# Redesigning an antibody Fv against an ArsR family regulator

The target was a bacterial DNA-binding transcriptional regulator of the ArsR family: MEARPSELDKVFKALADPGRRRLLDQLHQDNGQTLSALCEHMDMTRQAVTQHLQLLEDANLVAVVWQGREKLHYLNPVPLHEIHARWISKFERKRLGVLRDLKLKLEGDGDEKT

The starting Fv had heavy (HC) and light (LC) chains, each numbered sequentially: VH: QVQLQESGPGLVKPSETLSLTCTVSGFSISSYNLHWVRQAPGKGLEWLGVIDVEGSTYYNTPFTSRLTISVDTSKNQFSLKLSSVTAADTAVYYCARNDDTYLGHWGQGTLVTVSS VL: EIVLTQSPDFQSVTPKEKVTITCRASQSVFKFLHWYQQKPDQSPKLLIKHASELQSGIPSRFSGSGSGTDFTLTINSLEAEDAATYYCQQAFNFQWTFGQGTKLEIK

The two are predicted to dock like this:
């Protein structure tokens, strides 16, 4: 819910890497995997996957679930939802407002609603 | 067969360190993730932290600077240390074993009172 | 932090009545929500795991339902021994949390 600029920067930085995006895609397809299971789907070393997972965890894009002795990694969509709510939805409202204002100017002093 | 038992001082002075030990039987502590949970009198349950089978610790955010969880595999014990305690740390402290994604086995709990 | 909000905080109930307790999560916890019962001066006891799976040894009058953010614990025919405090707990992220508890008393 609370999204400070530095925490949002972590999310954008975490998403800026193709390998980390592939890890998120893998978790989306088959959520709740161990490090070893994720490594079987990646063309990178175990050390690299571990480092990528740490960055994704720090950005809150990956959540940890302890199942017995297993450490499972889950895609956590909350930071993506916050980006959508903050910018994508906001820009859509502004864009629609601009289009409405342009329509009103072209049609004179219109009271039309779209 | 599976048992967990908390032990330690029932009274701790403010600003000192609360130290508890959980002794387990019927399983090896090296095979399960192990948790501490507390409950202030008349209040709800509060998760404190976990130590995993690889020895990594994860603490509830308000406690990250004061809490230490450790394990002694040779004694089949794991421990809690909470530094700089205040009256707000008065609670019943439980140790518990991670079964699947939940806590299926709990100790009896031990009351620790922080008072001058 | 994932906040779990239970409702009600307290309820006084007549034996044999149906009781419903709700737990709402501040974000999806998928199926990683569990229910515990705690009687006075006792440790918590697991009742329902993964939202709806009855723990071994728990009477069938207890049931759970829900997923994602909205979960319900139901006691279909309350017995005197069910007087206790009930907690939901989520295990989706490393920082586990409990609901604030629902205390049931028998009239």
């Amino acid at each position: 819910m609370e999204a400070r600029p530095s925490e949002l920067d972590k999310v954008f930085k975490a998403l800026a890497d193709p390998g980390r995006r592939r890890l998120l895609d893998q978790l989306h397809q088959d959520n709740g995997q161990t490090l070893s299971a994720l490594c079987e789907h990646m063309d990178m070393t175990r050390q690299a996957v571990t480092q990528h997972l740490q960055l994704l965890e720090d950005a809150n894009l990956v959540a940890v679930v302890w199942q017995g002795r297993e450490k499972l990694h889950y895609l956590n969509p909350v930071p993506l939802h916050e980006i959508h709510a903050r910018w994508i939805s906001k820009f859509e409202r502004k864009r629609l407002g601009v289009l409405r204002d342009l329509k009103l100017k072209l049609e004179g002093d219109g009271d039309e609603k779209t | 067969q599976v048992q967990l038992q908390e032990s330690g001082p029932g009274l701790v002075k403010p600003s000192e360190t609360l130290s508890l030990t959980c002794t387990v039987s019927g399983f090896s502590i090296s095979s399960y993730n192990l948790h501490w949970v507390r409950q202030a009198p008349g209040k709800g349950l509060e998760w404190l932290g976990v130590i995993d089978v690889e020895g990594s610790t994860y603490y509830n955010t308000p406690f990250t600077s004061r809490l230490t969880i450790s394990v002694d595999t040779s004694k089949n014990q794991f421990s809690l240390k909470l530094s700089s305690v205040t009256a707000a740390d008065t609670a019943v402290y439980y140790c518990a074993r991670n079964d699947d994604t939940y806590l299926g086995h709990w100790g009896q709990g031990t009351l620790v009172t922080v008072s001058s | 932090e994932i906040v779990l909000t239970q409702s009600p905080d307290f309820q006084s109930v007549t034996p044999k009545e149906k009781v419903t307790i709700t737990c709402r999560a501040s974000q999806s916890v998928f199926k990683f929500l569990h229910w515990y019962q705690q009687k006075p001066d006792q440790s918590p006891k697991l009742l329902i795991k993964h939202a709806s799976e009855l723990q071994s040894g728990i009477p069938s009058r207890f049931s759970g339902s829900g997923s994602g953010t909205d979960f319900t614990l139901t006691i279909n025919s309350l017995e005197a021994e069910d007087a206790a405090t009930y907690y939901c707990q989520q295990a989706f992220n490393f920082q586990w949390t409990f609901g604030q508890g629902t205390k049931l008393e028998i009239k």

All structures and binding changes here were predicted by a computational model rather than measured.

## 1. LC A91M + LC F94V

LC A91 grazed target V64 and V65, while LC F94 lay against target W66 and shared a backbone hydrogen bond with V64. This variant was predicted to be a weaker binder than the starting design, which remained the template. Its pose was uncertain, so neither replacement could be singled out.

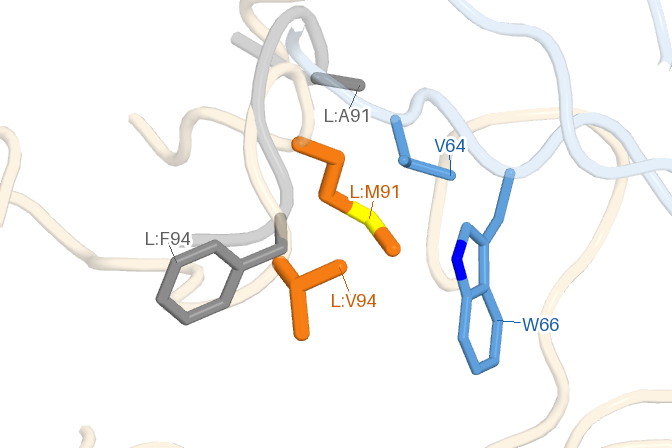
LC A91M + LC F94V by target V64 and W66, with old side chains gray, new ones orange and target residues blue. The close-ups each come from a single predicted structure, whose polar contacts are dashed; only those that persist from model to model count as bonds in the text.

## 2. HC N98Q

HC N98 lightly touched target W66 and G68. The replacement seemed to leave predicted affinity lower. The longer glutamine hydrogen-bonded to the backbone of target W66, and LC F92 gained contact with target V65. These gains did not explain the decline, though burying a larger polar group may have been costly.

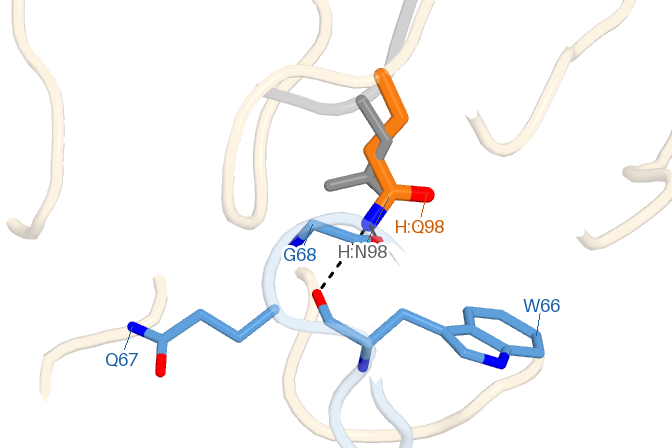
HC N98Q beside target W66, Q67 and G68.

## 3. HC E54D

HC E54, in CDR-H2, had no lasting target contact. In the model, the variant bound less strongly than the template. Aspartate made no steady contact either, but HC N33 lost its hydrogen bond to the target G68 backbone, suggesting an indirect effect on the neighboring loop.

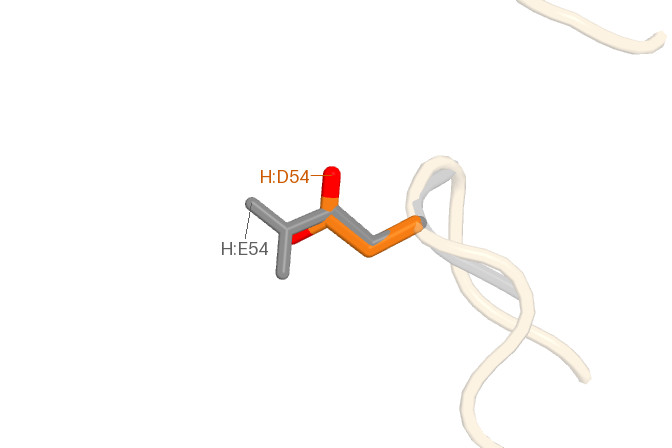
HC E54D, with no target residue near enough to draw.

## 4. HC D100Q + LC F92Y

HC D100 hydrogen-bonded to target Q67 and, backbone to backbone, to G68. LC F92 rested on target A63, Y74 and N76. The variant was a far weaker predicted binder than the template. No reliable pose emerged, and either the lost charge or the added hydroxyl could have been responsible.

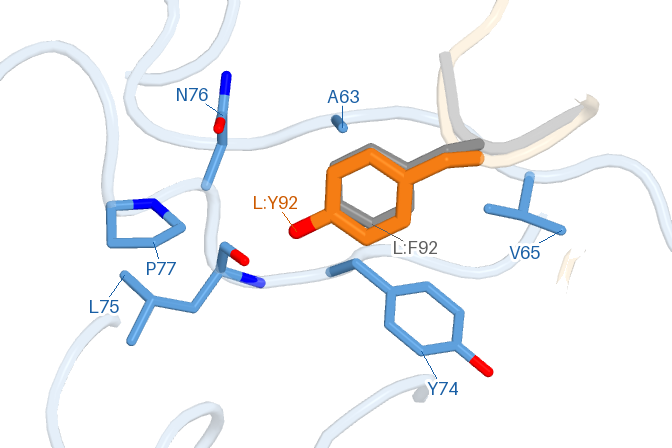
LC F92Y, overlaid on the template's pose, with target A63, V65, Y74, L75, N76 and P77.

## 5. LC N93P + LC W96A

In CDR-L3, LC N93 contacted target A63, and LC W96 lay against target W66. Together the replacements left computed affinity much lower. The variant could not be placed confidently. Proline may have distorted the loop, or alanine may have left target W66 poorly covered.

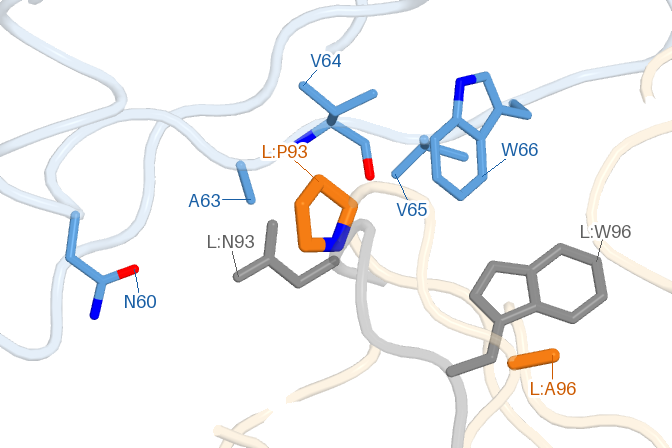
LC N93P + LC W96A, overlaid on the template's pose, with target N60, A63, V64, V65 and W66.

## 6. HC V53W + LC F32I

HC V53 touched target R69, and LC F32 covered target V65 and Y74. The variant was expected to bind far less strongly than the template. With no dependable pose, crowding by tryptophan and loss of the flat phenyl ring both remained possible causes.

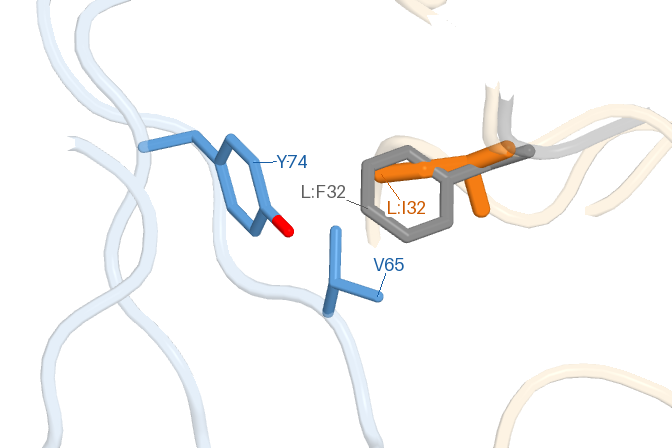
LC F32I beside target V65 and Y74.

## 7. HC N33Y + LC F94Q

HC N33 hydrogen-bonded to the target G68 backbone, while LC F94 met target W66 and the V64 backbone. This variant was predicted to be a stronger binder and became the template.

The tyrosine lay against target W66, R69 and K71. The glutamine contacted target V64 and W66, hydrogen-bonding to the latter. HC H35 and HC W47 also met target W66, and HC D52 formed a salt bridge with target K71. Fuller enclosure of the target tryptophan probably helped, although the credit could not be divided between the replacements.

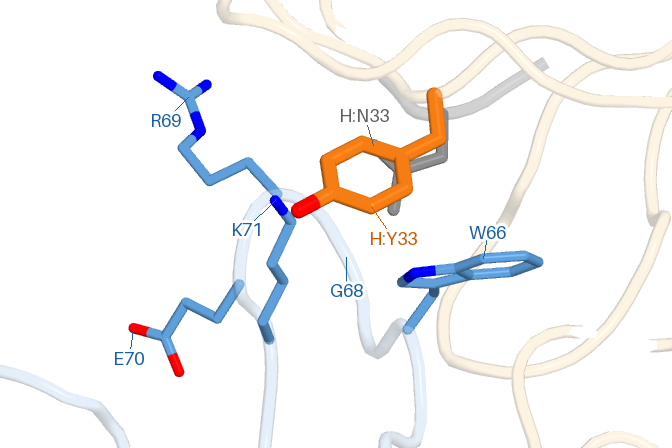
HC N33Y among target W66, G68, R69, E70 and K71.

## 8. HC Y33G + LC W96S

HC Y33 and LC W96 both flanked target W66, with the tyrosine also reaching R69 and K71. Replacing them appeared to lower modelled affinity. Neither small residue kept a steady contact, and HC H35, W47 and V53 lost theirs. HC D52 now met target W66 and HC S31 met target R69, apparently too little to offset the missing rings.

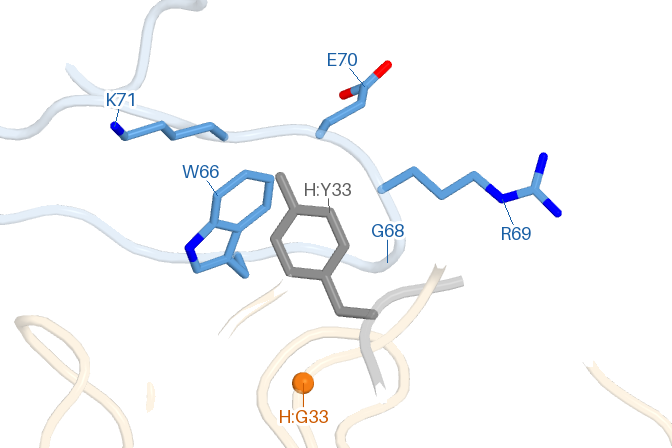
HC Y33G with target W66, G68, R69, E70 and K71.

## 9. HC S31R + LC A91L

HC S31 skimmed target R69, as LC A91 did target V64 and V65. By prediction, the variant bound much less strongly than the template. Its pose was unresolved. As in variant 1, a larger residue at LC 91 may have lacked room, but arginine near target R69 could also have been repelled.

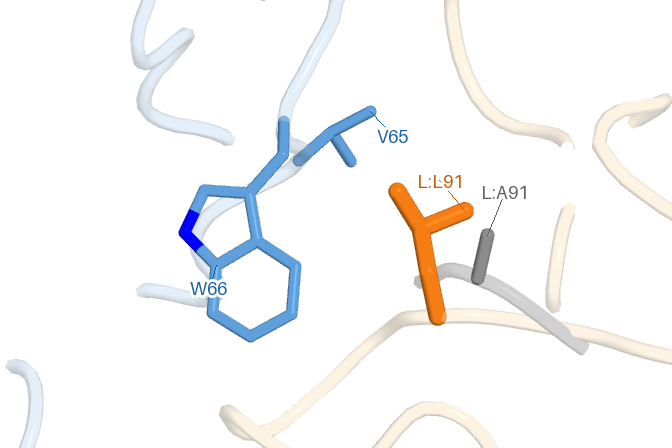
LC A91L, overlaid on the template's pose, with target V65 and W66.

## 10. HC Y58I + HC N98L

HC Y58 leaned on target W66 and K71 and hydrogen-bonded to the lysine. In this template, HC N98 hydrogen-bonded to the target W66 backbone. The variant was a stronger predicted binder, and both replacements were carried forward.

Both new side chains packed against target W66, while HC V53 lost touch with target R69. Leucine resembles asparagine in shape but is nonpolar, which plausibly suited the neighboring indole ring, though this pair alone could not establish that.

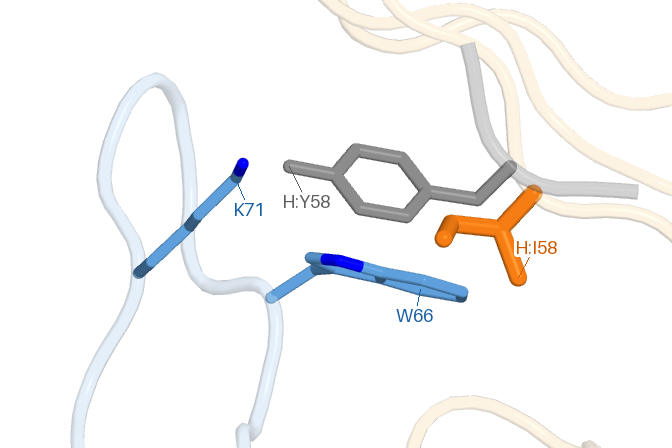
HC Y58I beside target W66 and K71.

## 11. HC L98I + LC W96S

HC L98 and LC W96 both pressed against target W66. The replacements left predicted affinity far lower. No trustworthy pose was found. Every variant lacking LC W96 had fared worse, but isoleucine's branch near the backbone might also have fitted poorly.

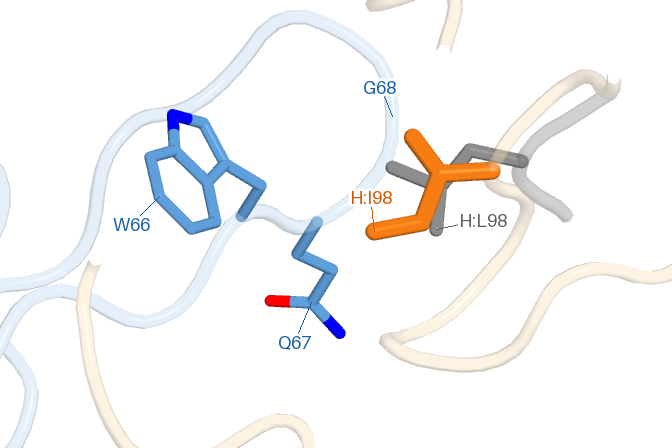
HC L98I with target W66, Q67 and G68.

## 12. HC L98D

HC L98 gave target W66 a hydrophobic neighbor. The variant bound far less strongly than the template in the model. Its contacts could not be assigned, but this lone replacement suggested that the site disfavored a carboxylate, which is costly to strip of water.

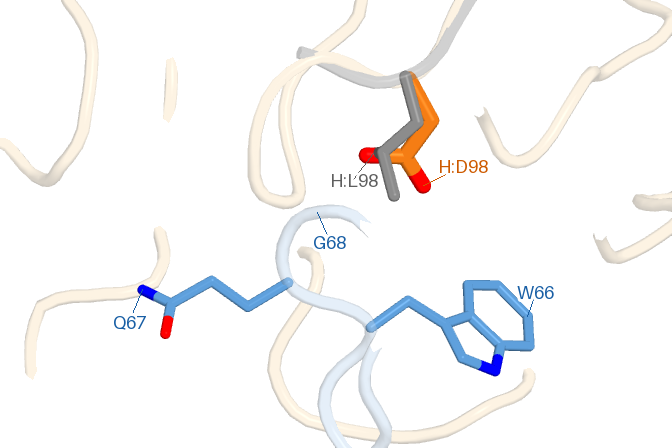
HC L98D, overlaid on the template's pose, with target W66, Q67 and G68.

## 13. HC S30R + LC N93T

HC S30 brushed target R69, and LC N93 now only grazed target A63, V64 and W66. Predicted binding was about the same, and the template was kept. Arginine found no steady partner, and threonine stayed in faint contact with target A63 and V64, so both side chains seemed peripheral.

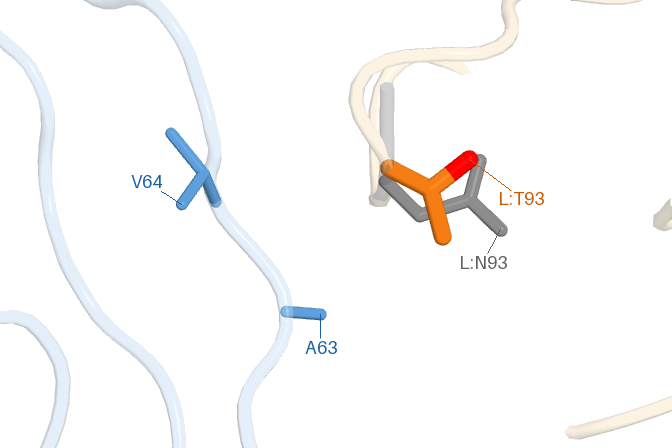
LC N93T beside target A63 and V64.

## 14. HC S30W + HC T101S

HC S30 sat at the edge of target R69, while HC T101 fitted against target V65 and Q67. The pair left computed affinity much lower. Tryptophan scarcely reached target R69, serine only skimmed target V65 and W66, and LC Q94 lost its hydrogen bond to target W66. Threonine's methyl group may have supplied important packing, though its effect was not isolated.

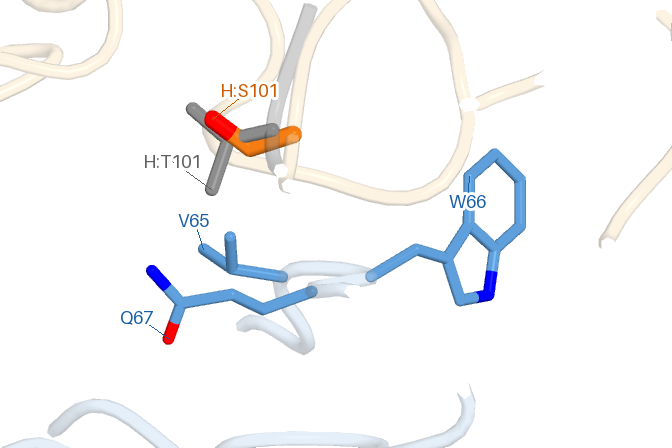
HC T101S with target V65, W66 and Q67.

## 15. HC Y33A + LC N93P

HC Y33 contacted target W66 and R69 and hydrogen-bonded to the R69 backbone. LC N93 lightly touched target A63, V64 and W66. The variant was predicted to bind far less strongly than the template. No clear pose showed whether the lost ring or proline's constrained backbone mattered more.

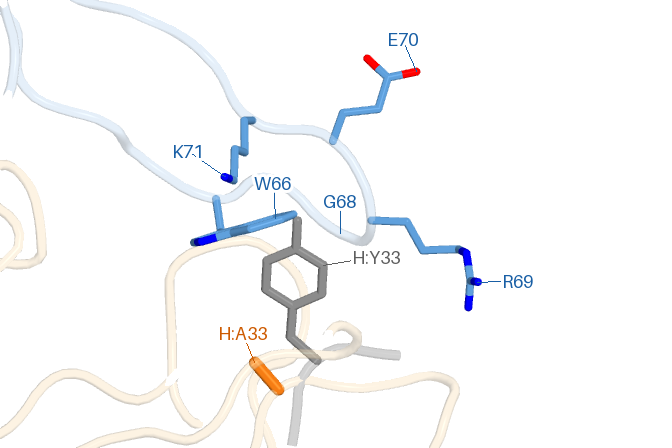
HC Y33A with target W66, G68, R69, E70 and K71.

## 16. HC I58Y

HC I58 touched target W66, and this replacement restored the original tyrosine. The variant was a stronger predicted binder and became the template. The ring spanned target W66 and K71, HC Y33 gained a hydrogen bond to target K71, and HC V53 regained target R69. Tyrosine's longer reach probably explained the gain.

This design differed from variant 7 only by HC N98L, so the improvement in variant 10 could now be traced to leucine.

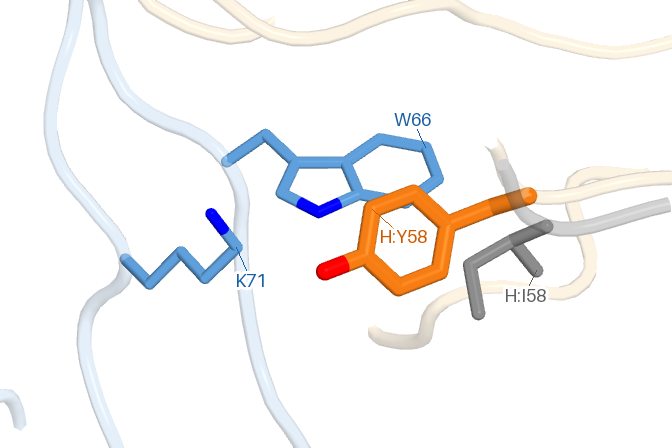
HC I58Y beside target W66 and K71.

## 17. HC S31K + HC Y33A

HC S31 grazed target R69. HC Y33 lay on target W66 and R69 and hydrogen-bonded to K71 and the R69 backbone. The replacements seemed to leave predicted affinity lower than the template's.

Lysine hardly touched target R69, alanine held no steady contact, and LC Q94 lost its hydrogen bond to target W66. HC Y58 gained one to target K71, which probably could not make up for the missing ring.

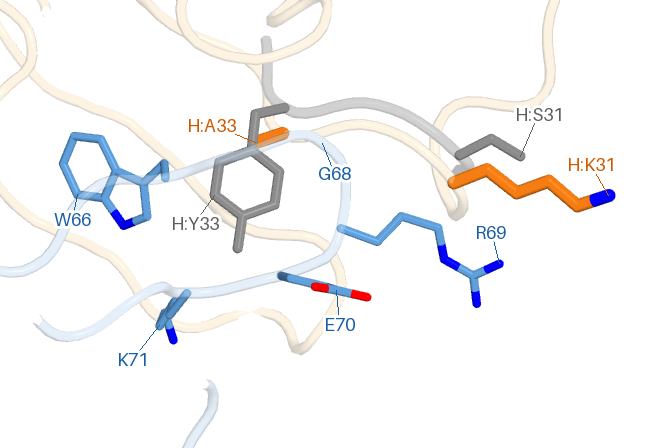
HC S31K + HC Y33A with target W66, G68, R69, E70 and K71.

## The final design and what the target favored

Variant 16, carrying HC N33Y + HC N98L + LC F94Q, was the best overall, with a confidently modelled interface and far stronger predicted binding than the start: VH: QVQLQESGPGLVKPSETLSLTCTVSGFSISSYYLHWVRQAPGKGLEWLGVIDVEGSTYYNTPFTSRLTISVDTSKNQFSLKLSSVTAADTAVYYCARLDDTYLGHWGQGTLVTVSS VL: EIVLTQSPDFQSVTPKEKVTITCRASQSVFKFLHWYQQKPDQSPKLLIKHASELQSGIPSRFSGSGSGTDFTLTINSLEAEDAATYYCQQAFNQQWTFGQGTKLEIK

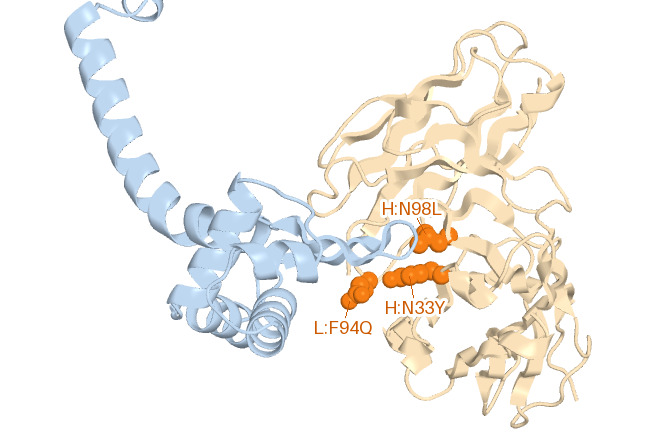
The final complex, with the target pale blue, the binder pale orange and side chains changed from the start as orange spheres.

Above all, the predictions favored surrounding target W66 with aromatic and hydrophobic side chains: tyrosines at HC 33 and HC 58, leucine at HC 98 and tryptophan at LC 96, supported by HC H35, W47 and V50. The evidence was cleanest at HC 58 and HC 98, where single differences could be compared. Polar groups had specific partners, with LC Q94 hydrogen-bonding to target W66, HC D52 pairing with target K71, and HC D100 holding target Q67 and G68. Nearby, HC T101 and the rings of LC F32 and LC F92 covered the target patch around A63, V65 and Y74.

The predictions disfavored glutamine or aspartate at HC 98, and even the shortening of HC E54 outside the contact surface. On the less certain evidence of paired replacements, they also argued against shrinking HC Y33, HC T101 or LC W96, enlarging LC A91, and putting proline at LC 93.